The target was the YopX protein domain-containing protein: MANFRVKEGELYIDDKKVLKGYESFSGWYWFVTEDTGTQDSLMPDGTIIENDRIYFGLVQGFEEEWGYFSEGELHRLINKGKLWEIRKHDLPYSGRR

The starting design was an 80-residue minibinder: SNFDLEAFKREISEMYQFPESTRKMLREKARNVVEYLERKGKGIEDMEVFLDEKDKFFKYVAYLEDGSEITFIVFRQYNQ

Backbone model:
């Protein structure tokens, strides 16, 4: 399991500073530690998201994994009311530990 | 563009390092990419698919007739 540490009000996971986070209604988390820029993304449903922002970070779902994930996919979930961006003040206390 | 999608799918079918379920998914995603590029009016000269071993996901690189390249990252379904 990844190591969560709070230092001076900032969240670090495995010594990587968390830039932002997202939480789903079912208790999943996406923690962004790097913004890797943009590229086109091919989604599971076969659609394409142009100039999608690709994050690197920790995903806490059924399992906990480091990996890349799509801002566009997160926004689709937000638009459906299933996901929200974690408030900056709340971020250090979020996640499953 | 006269990119031969069926030939590309046959290449994918021969990627025996991956399970059949993976090869089936990759053939379906190849069609999705081709259909997308055709809708955008982009001529396809060639295409590759590979597993990015560092990042553990599949990528398609489409080489377009205008000399440009477009890379697509394959994202998996999240159950949330």
């Amino acid at each position: 399991m990844a190591n969560f540490r709070v230092k001076e009000g900032e969240l670090y996971i495995d010594d990587k500073k968390v830039l932002k986070g997202y939480e789903s209604f079912s208790g999943w988390y996406w923690f962004v530690t790097e913004d890797t820029g943009t590229q086109d993304s091919l989604m599971p449903d076969g659609t394409i998201i142009e100039n999608d922002r690709i994050y690197f970070g920790l995903v806490q779902g059924f399992e906990e994994e480091w990996g890349y994930f799509s801002e566009g996919e997160l926004h689709r979930l937000i638009n459906k009311g299933k996901l929200w961006e974690i408030r900056k003040h709340d971020l250090p206390y979020s996640g499953r530990r | 563009s006269n990119f031969d999608l069926e030939a590309f799918k046959r290449e994918i079918s021969e990627m025996y390092q991956f399970p059949e379920s993976t090869r089936k998914m990759l053939r379906e995603k190849a069609r999705n990419v081709v259909e997308y590029l055709e809708r955008k009016g982009k001529g396809i000269e060639d295409m590759e698919v590979f597993l990015d071993e560092k990042d553990k996901f599949f990528k398609y690189v489409a080489y377009l007739e205008d000399g440009s390249e477009i890379t697509f990252i394959v994202f998996r379904q999240y159950n949330q």

All structures and outcomes described here were predicted rather than measured, and real binding may differ.

## Mutant 1: D55T and I73V

The first mutant combined the binder substitutions D55T and I73V. D55, in a loop, had been hydrogen-bonded to target Y68. I73, in strand 3, had rested against target Q39 and I54 while its backbone paired with those of target D40 and L42.

In silico, the pair left affinity about the same, and the starting design remained the incumbent, the best design so far. T55 touched target Y68 without the hydrogen bond, and V73 lost target I54 but kept the backbone pairing, which may have mattered more.

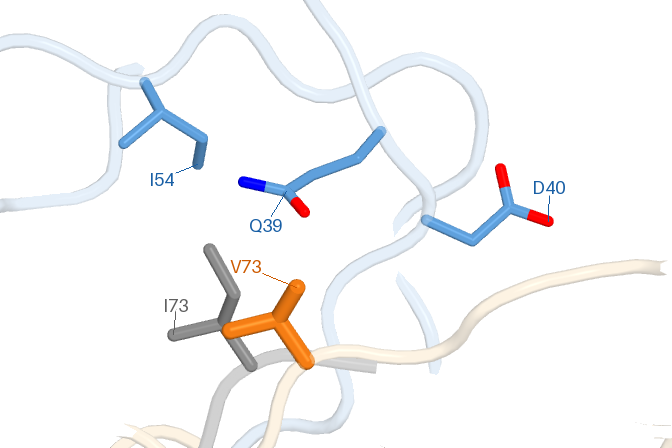
I73V beside target Q39, D40 and I54, with the old side chain gray, the new one orange and the target residues blue. Each close-up shows one of several predicted models, with close polar atoms joined by dashes; the text follows the consensus of the predictions, so the two can differ.

## Mutant 2: T71V

T71V exchanged a hydroxyl for a methyl group in strand 3, where the threonine had only grazed target Q39 and D40.

With this substitution, binding was predicted to be comparable, and the incumbent stayed. V71 lay against target Q39 and hydrogen-bonded to it through the binder backbone, but the salt bridge from binder R76 to target E65 disappeared. These changes may have offset each other.

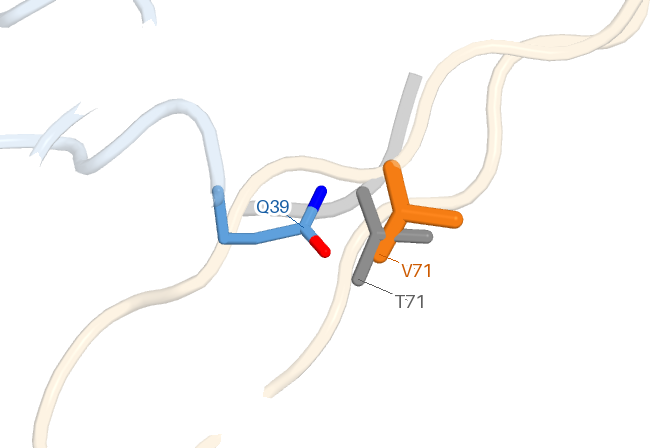
T71V beside target Q39.

## Mutant 3: Y36T

Y36T shortened a helix 2 residue that had leaned against target I48 and E50 and formed a hydrogen bond with the latter.

The computed consequence for complex formation was a loss, and Y36 was retained. The mutant could not be placed reliably on the target, so its contacts were unknown. A small, polar threonine may have been a poor partner for the hydrophobic target I48.

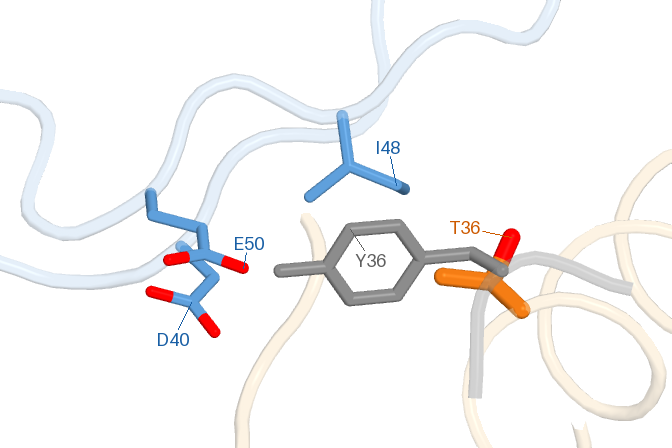
Y36T with target D40, I48 and E50.

## Mutant 4: D55T and V74F

D55T, at the loop position hydrogen-bonded to target Y68, was next paired with V74F in strand 3, where valine had scarcely reached target L42.

When these were tried, modelled binding rose sharply, and the mutant became the incumbent. F74 settled against target L42, while T55 touched target Y68 without a hydrogen bond. Binder T71 gained a backbone hydrogen bond to target Q39 and binder I73 reached target S41, although binder F75 lost its backbone bond to target L42 and binder R76 its salt bridge. Fuller coverage of the leucine was a plausible cause, but neither substitution was tested alone.

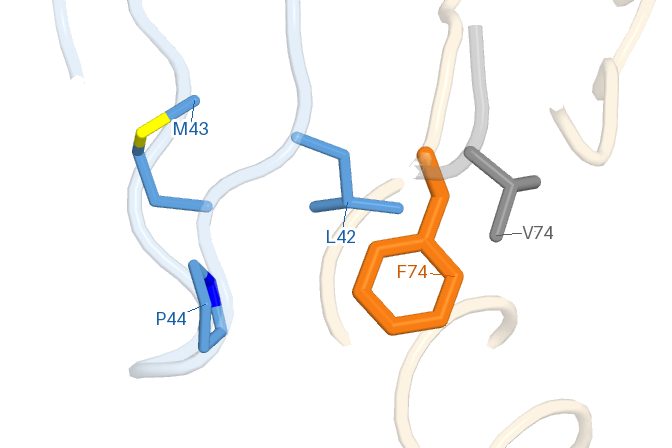
V74F with target L42, M43 and P44.

## Mutant 5: R31E

R31E reversed the charge of a helix 2 residue that had made no lasting contact with the target.

Relative to the incumbent, it seemed to leave predicted complex formation unaffected, and it was not kept. E31 found no steady partner either, which probably explained the tolerance. Contacts from binder Y36 to target E50 and from binder Y78 to target V59 loosened without evident cost.

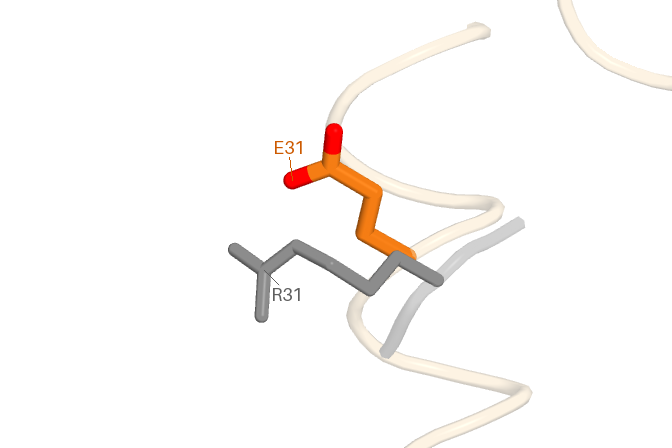
R31E, with no target residue near enough to be drawn.

## Mutant 6: F72I

F72I put a branched aliphatic side chain in strand 3, where an aromatic ring had met target D40 and I48.

In silico, the substitution raised affinity, and it was carried forward. I72 kept both partners and added target S41 and L42, although binder Y60 left target L42 and binder Y78 and N79 left target W28. The more compact isoleucine probably fitted this stretch of the target better than the flat ring had.

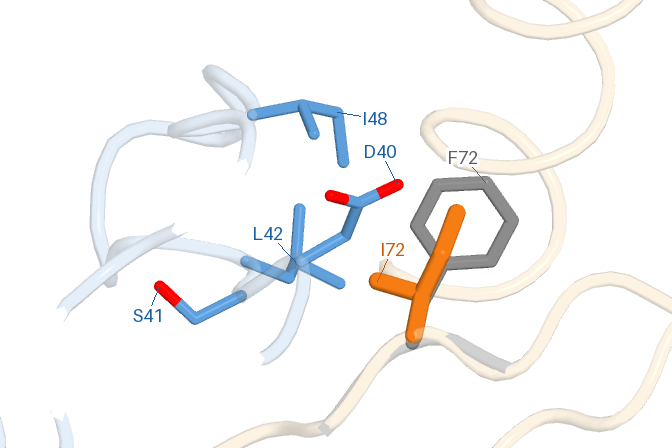
F72I among target D40, S41, L42 and I48.

## Mutant 7: F74W

F74W enlarged the strand 3 aromatic residue that lay against target L42.

With tryptophan in place, binding was expected to be comparable, so F74 stayed. W74 touched the same leucine and gained no other partner, suggesting that the extra ring surface had little to cover.

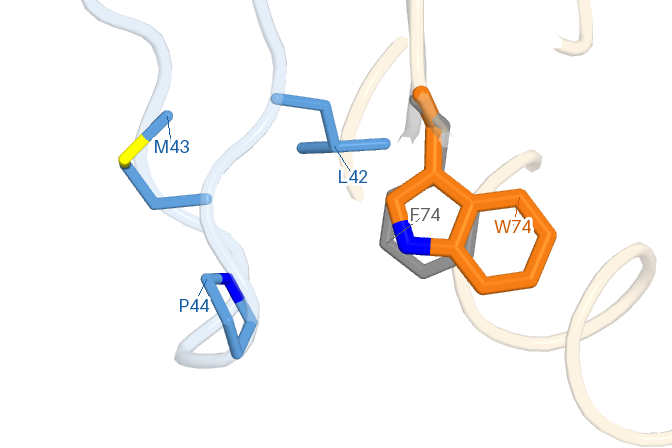
F74W with target L42, M43 and P44.

## Mutant 8: F75P

F75P altered the loop just after strand 3, where phenylalanine had contacted target I54, F69 and S70.

The predicted result was a gain in complex formation, and the mutant became the incumbent. P75 kept target S70 and exchanged the other partners for target S41 and M43. Elsewhere, binder T71 lost its hydrogen bond to target Q39, and binder I72 parted from target S41. Because proline restricts backbone rotation, it may have held the end of the strand in a shape suited to the target.

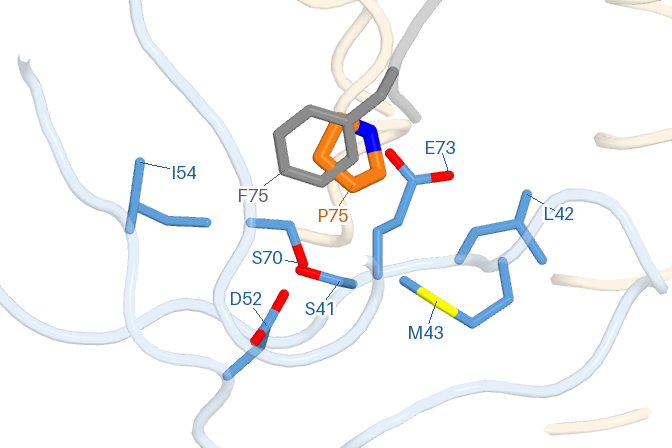
F75P with nearby target residues, including S41, M43, I54 and S70.

## Mutant 9: F57L

F57L removed an aromatic ring from strand 2 that had spanned target I54 and Y68.

Binding dropped in the model, and F57 was retained. L57 still met target Y68 but no longer reached target I54, and binder K54 also lost touch with the tyrosine. Although binder T71 and I72 recovered their earlier contacts, leucine apparently lacked the reach and broad face needed to cover this patch.

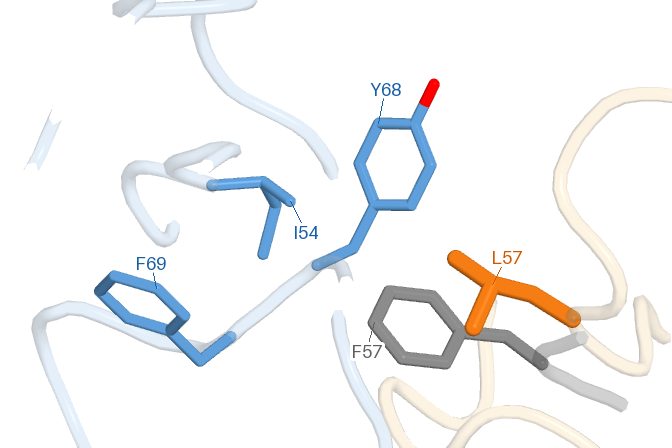
F57L with target I54, Y68 and F69.

## Mutant 10: I73T

I73T introduced a hydroxyl into strand 3, where isoleucine had touched target Q39, S41 and I54 and paired its backbone with target D40 and L42.

Compared with the incumbent, the substitution was predicted to disfavor complex formation, and it was dropped. T73 preserved the backbone pairing but otherwise met only target Q39. The similarly sized valine had been tolerated in mutant 1, albeit in another background, so the penalty may have come more from polarity than from lost bulk.

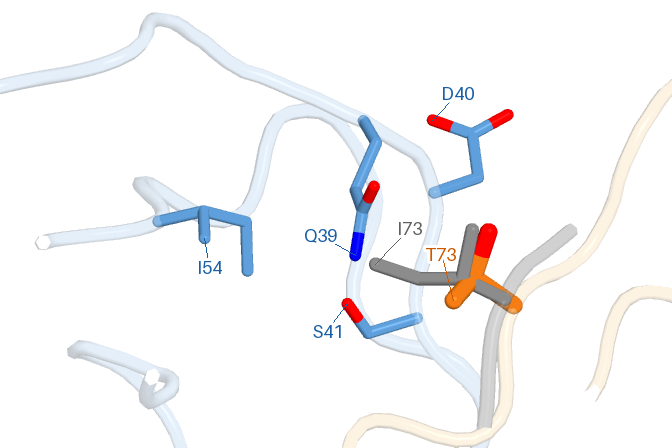
I73T among target Q39, D40, S41 and I54.

## Mutant 11: F57V and Q77M

F57V shortened the strand 2 residue that covered target I54 and Y68. It came with Q77M, at a loop position that had touched target G67 and hydrogen-bonded to the backbone of target Y68.

In silico, the pair lowered affinity greatly, and neither was kept. V57 only brushed target Y68, M77 lay at target P44, and binder P75 lost target M43 and S70. Reduced coverage from position 57 would agree with mutant 9, but the missing glutamine hydrogen bond could also have contributed.

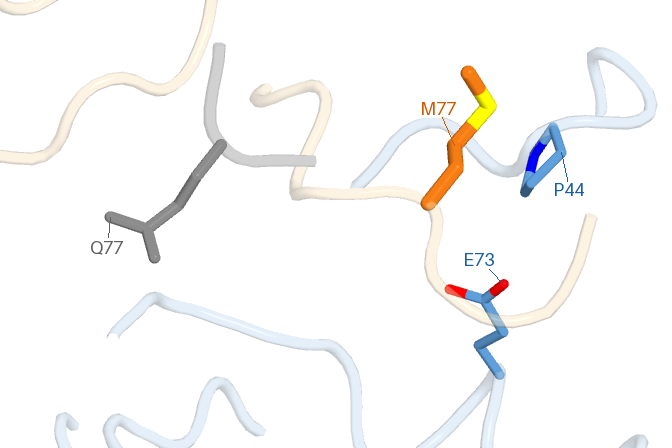
Q77M near target P44 and E73, with the old binder laid onto the new pose.

## Mutant 12: F74P

F74P placed proline within strand 3, replacing the ring that rested on target L42.

With this change, binding was predicted to be far poorer, and the incumbent stood. No trustworthy arrangement of the complex emerged. Proline lacks an amide hydrogen and fits poorly in a regular strand, so it may have disturbed the backbone pairing made by neighboring binder I73. Position 75, where proline had been favored, lay beyond the strand.

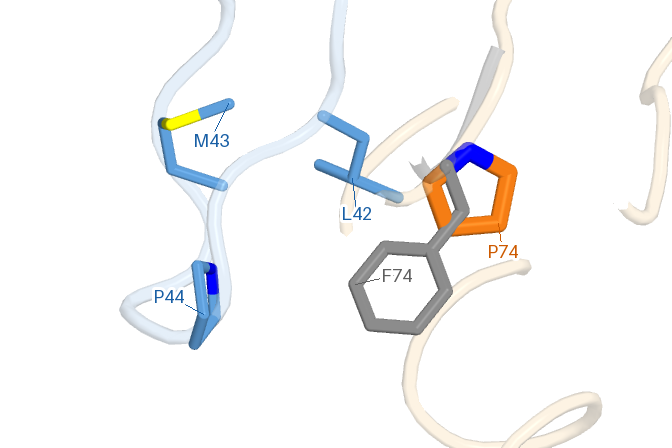
F74P with target L42, M43 and P44.

## Mutant 13: Y36V

Y36V replaced the helix 2 tyrosine that contacted target I48 and hydrogen-bonded to target E50.

The computed effect on complex formation was negligible, and Y36 stayed. V36 kept only target I48, while binder Y78 gained target W30 and F69. The hydrogen bond thus appeared dispensable. The contrast with threonine suggested that a nonpolar contact mattered more, although the two were tested in different backgrounds.

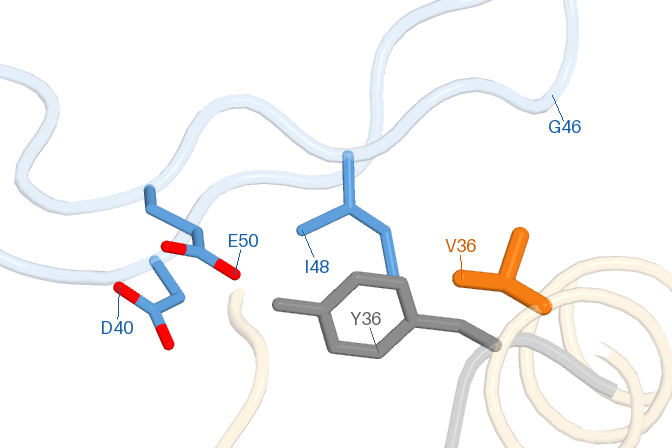
Y36V with target D40, G46, I48 and E50.

## Mutant 14: K54F and I72H

K54F changed a loop residue that had lain against target Y68, and I72H changed the strand 3 residue that had met target D40, L42 and I48.

When the two were tried together, modelled binding fell steeply, and both were discarded. The binder had no dependable placement. A polar histidine may have suited the target's leucine and isoleucine poorly, but its effect could not be separated from that of K54F.

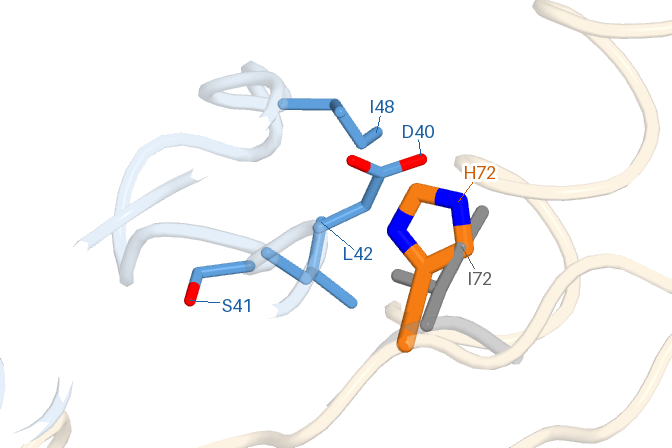
I72H among target D40, S41, L42 and I48, with the mutant laid onto the earlier design's pose.

## Mutant 15: I72R

I72R put a long, positively charged side chain where isoleucine had touched target D40, L42 and I48.

Relative to the incumbent, it was predicted to disfavor complex formation strongly, and I72 was retained. The bound structure was again too uncertain to interpret. Despite the nearby acidic target D40, the cost of removing water from a charge beside hydrophobic side chains probably dominated.

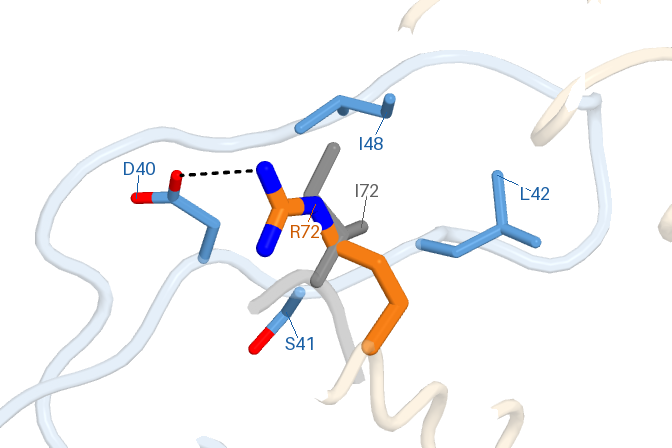
I72R among target D40, S41, L42 and I48.

## Mutant 16: N32Q

N32Q added a methylene group to a helix 2 residue that had sat against target G46.

In silico, affinity increased, and the mutant became the incumbent. Q32 still touched only that glycine, so its own contacts did not explain the gain. Binder K29, however, acquired a hydrogen bond to the backbone of target M43, perhaps reflecting a better-seated helix.

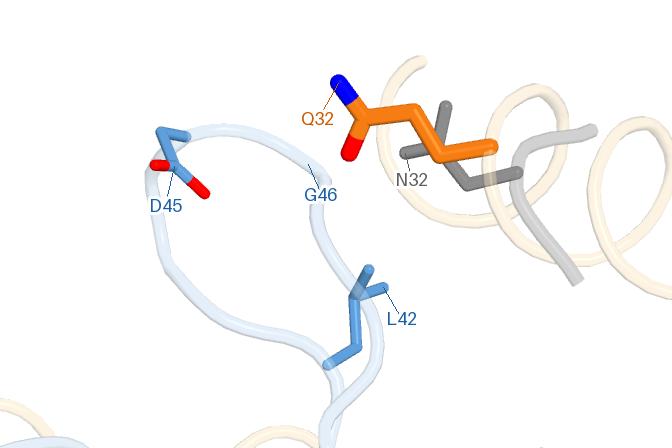
N32Q with target L42, D45 and G46.

## Mutant 17: Q32F and F74V

Q32F placed a ring at the helix 2 position facing target G46. F74V restored the starting valine in strand 3, where phenylalanine had by then been touching target L42 and P44.

With both substitutions, binding was expected to be better, and both were kept. F32 covered target L42 as well as G46, whereas V74 hardly reached the leucine. Binder K29 lost its hydrogen bonds to the target backbone, while binder Q77, Y78 and Q80 gained contacts with target E73, R76 and L77, respectively. The helix may have taken over coverage of the leucine from the strand, although neither substitution was isolated.

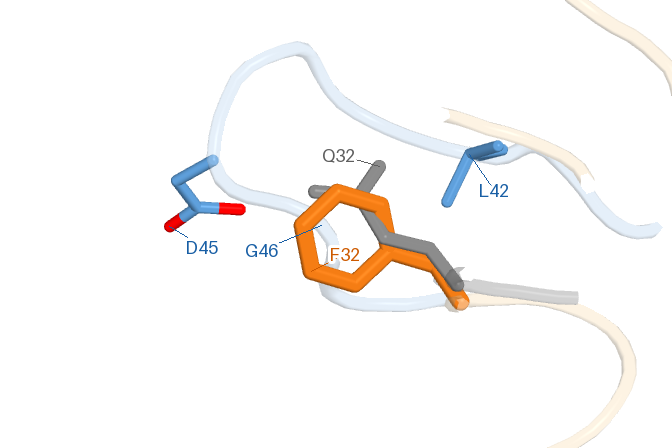
Q32F with target L42, D45 and G46.

## What the predictions favored

Mutant 17 was the best design overall and was predicted to bind far better than the start. It carried N32F, D55T, F72I and F75P.

Its sequence was: SNFDLEAFKREISEMYQFPESTRKMLREKARFVVEYLERKGKGIEDMEVFLDEKTKFFKYVAYLEDGSEITIIVPRQYNQ

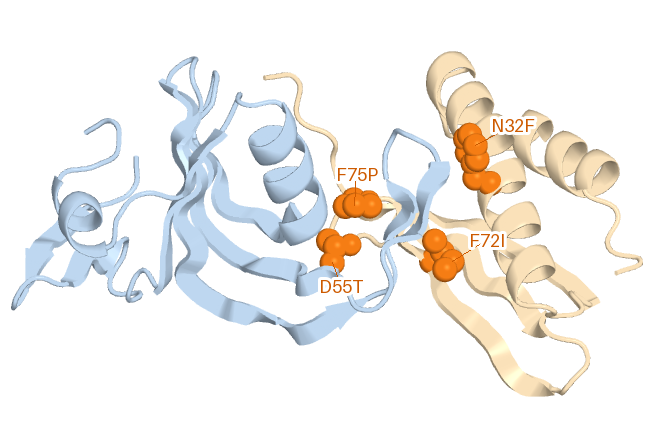
The final complex, with the target pale blue, the binder pale orange and the side chains that differ from the start as orange spheres.

The predictions favored an interface built on binder strand 3, with the backbone at position 73 paired to target D40 and L42. Binder positions 72 and 73 suited branched, nonpolar side chains, particularly isoleucine at 72, and proline was preferred to phenylalanine at loop position 75. An aromatic ring over target L42, supplied from binder position 74 or 32, accompanied improvements, though always alongside another substitution.

Around this core, the predictions favored phenylalanine at binder position 57, spanning target I54 and Y68, and a side chain at binder position 36 that offered nonpolar surface to target I48. Binder Y78 and Q80 extended the final interface over target W28 and W30, but were never varied. The changes to avoid in the binder were a charged residue at 72, and possibly any polar one, threonine at 36 or 73, a smaller side chain at 57, and proline within the strand at 74.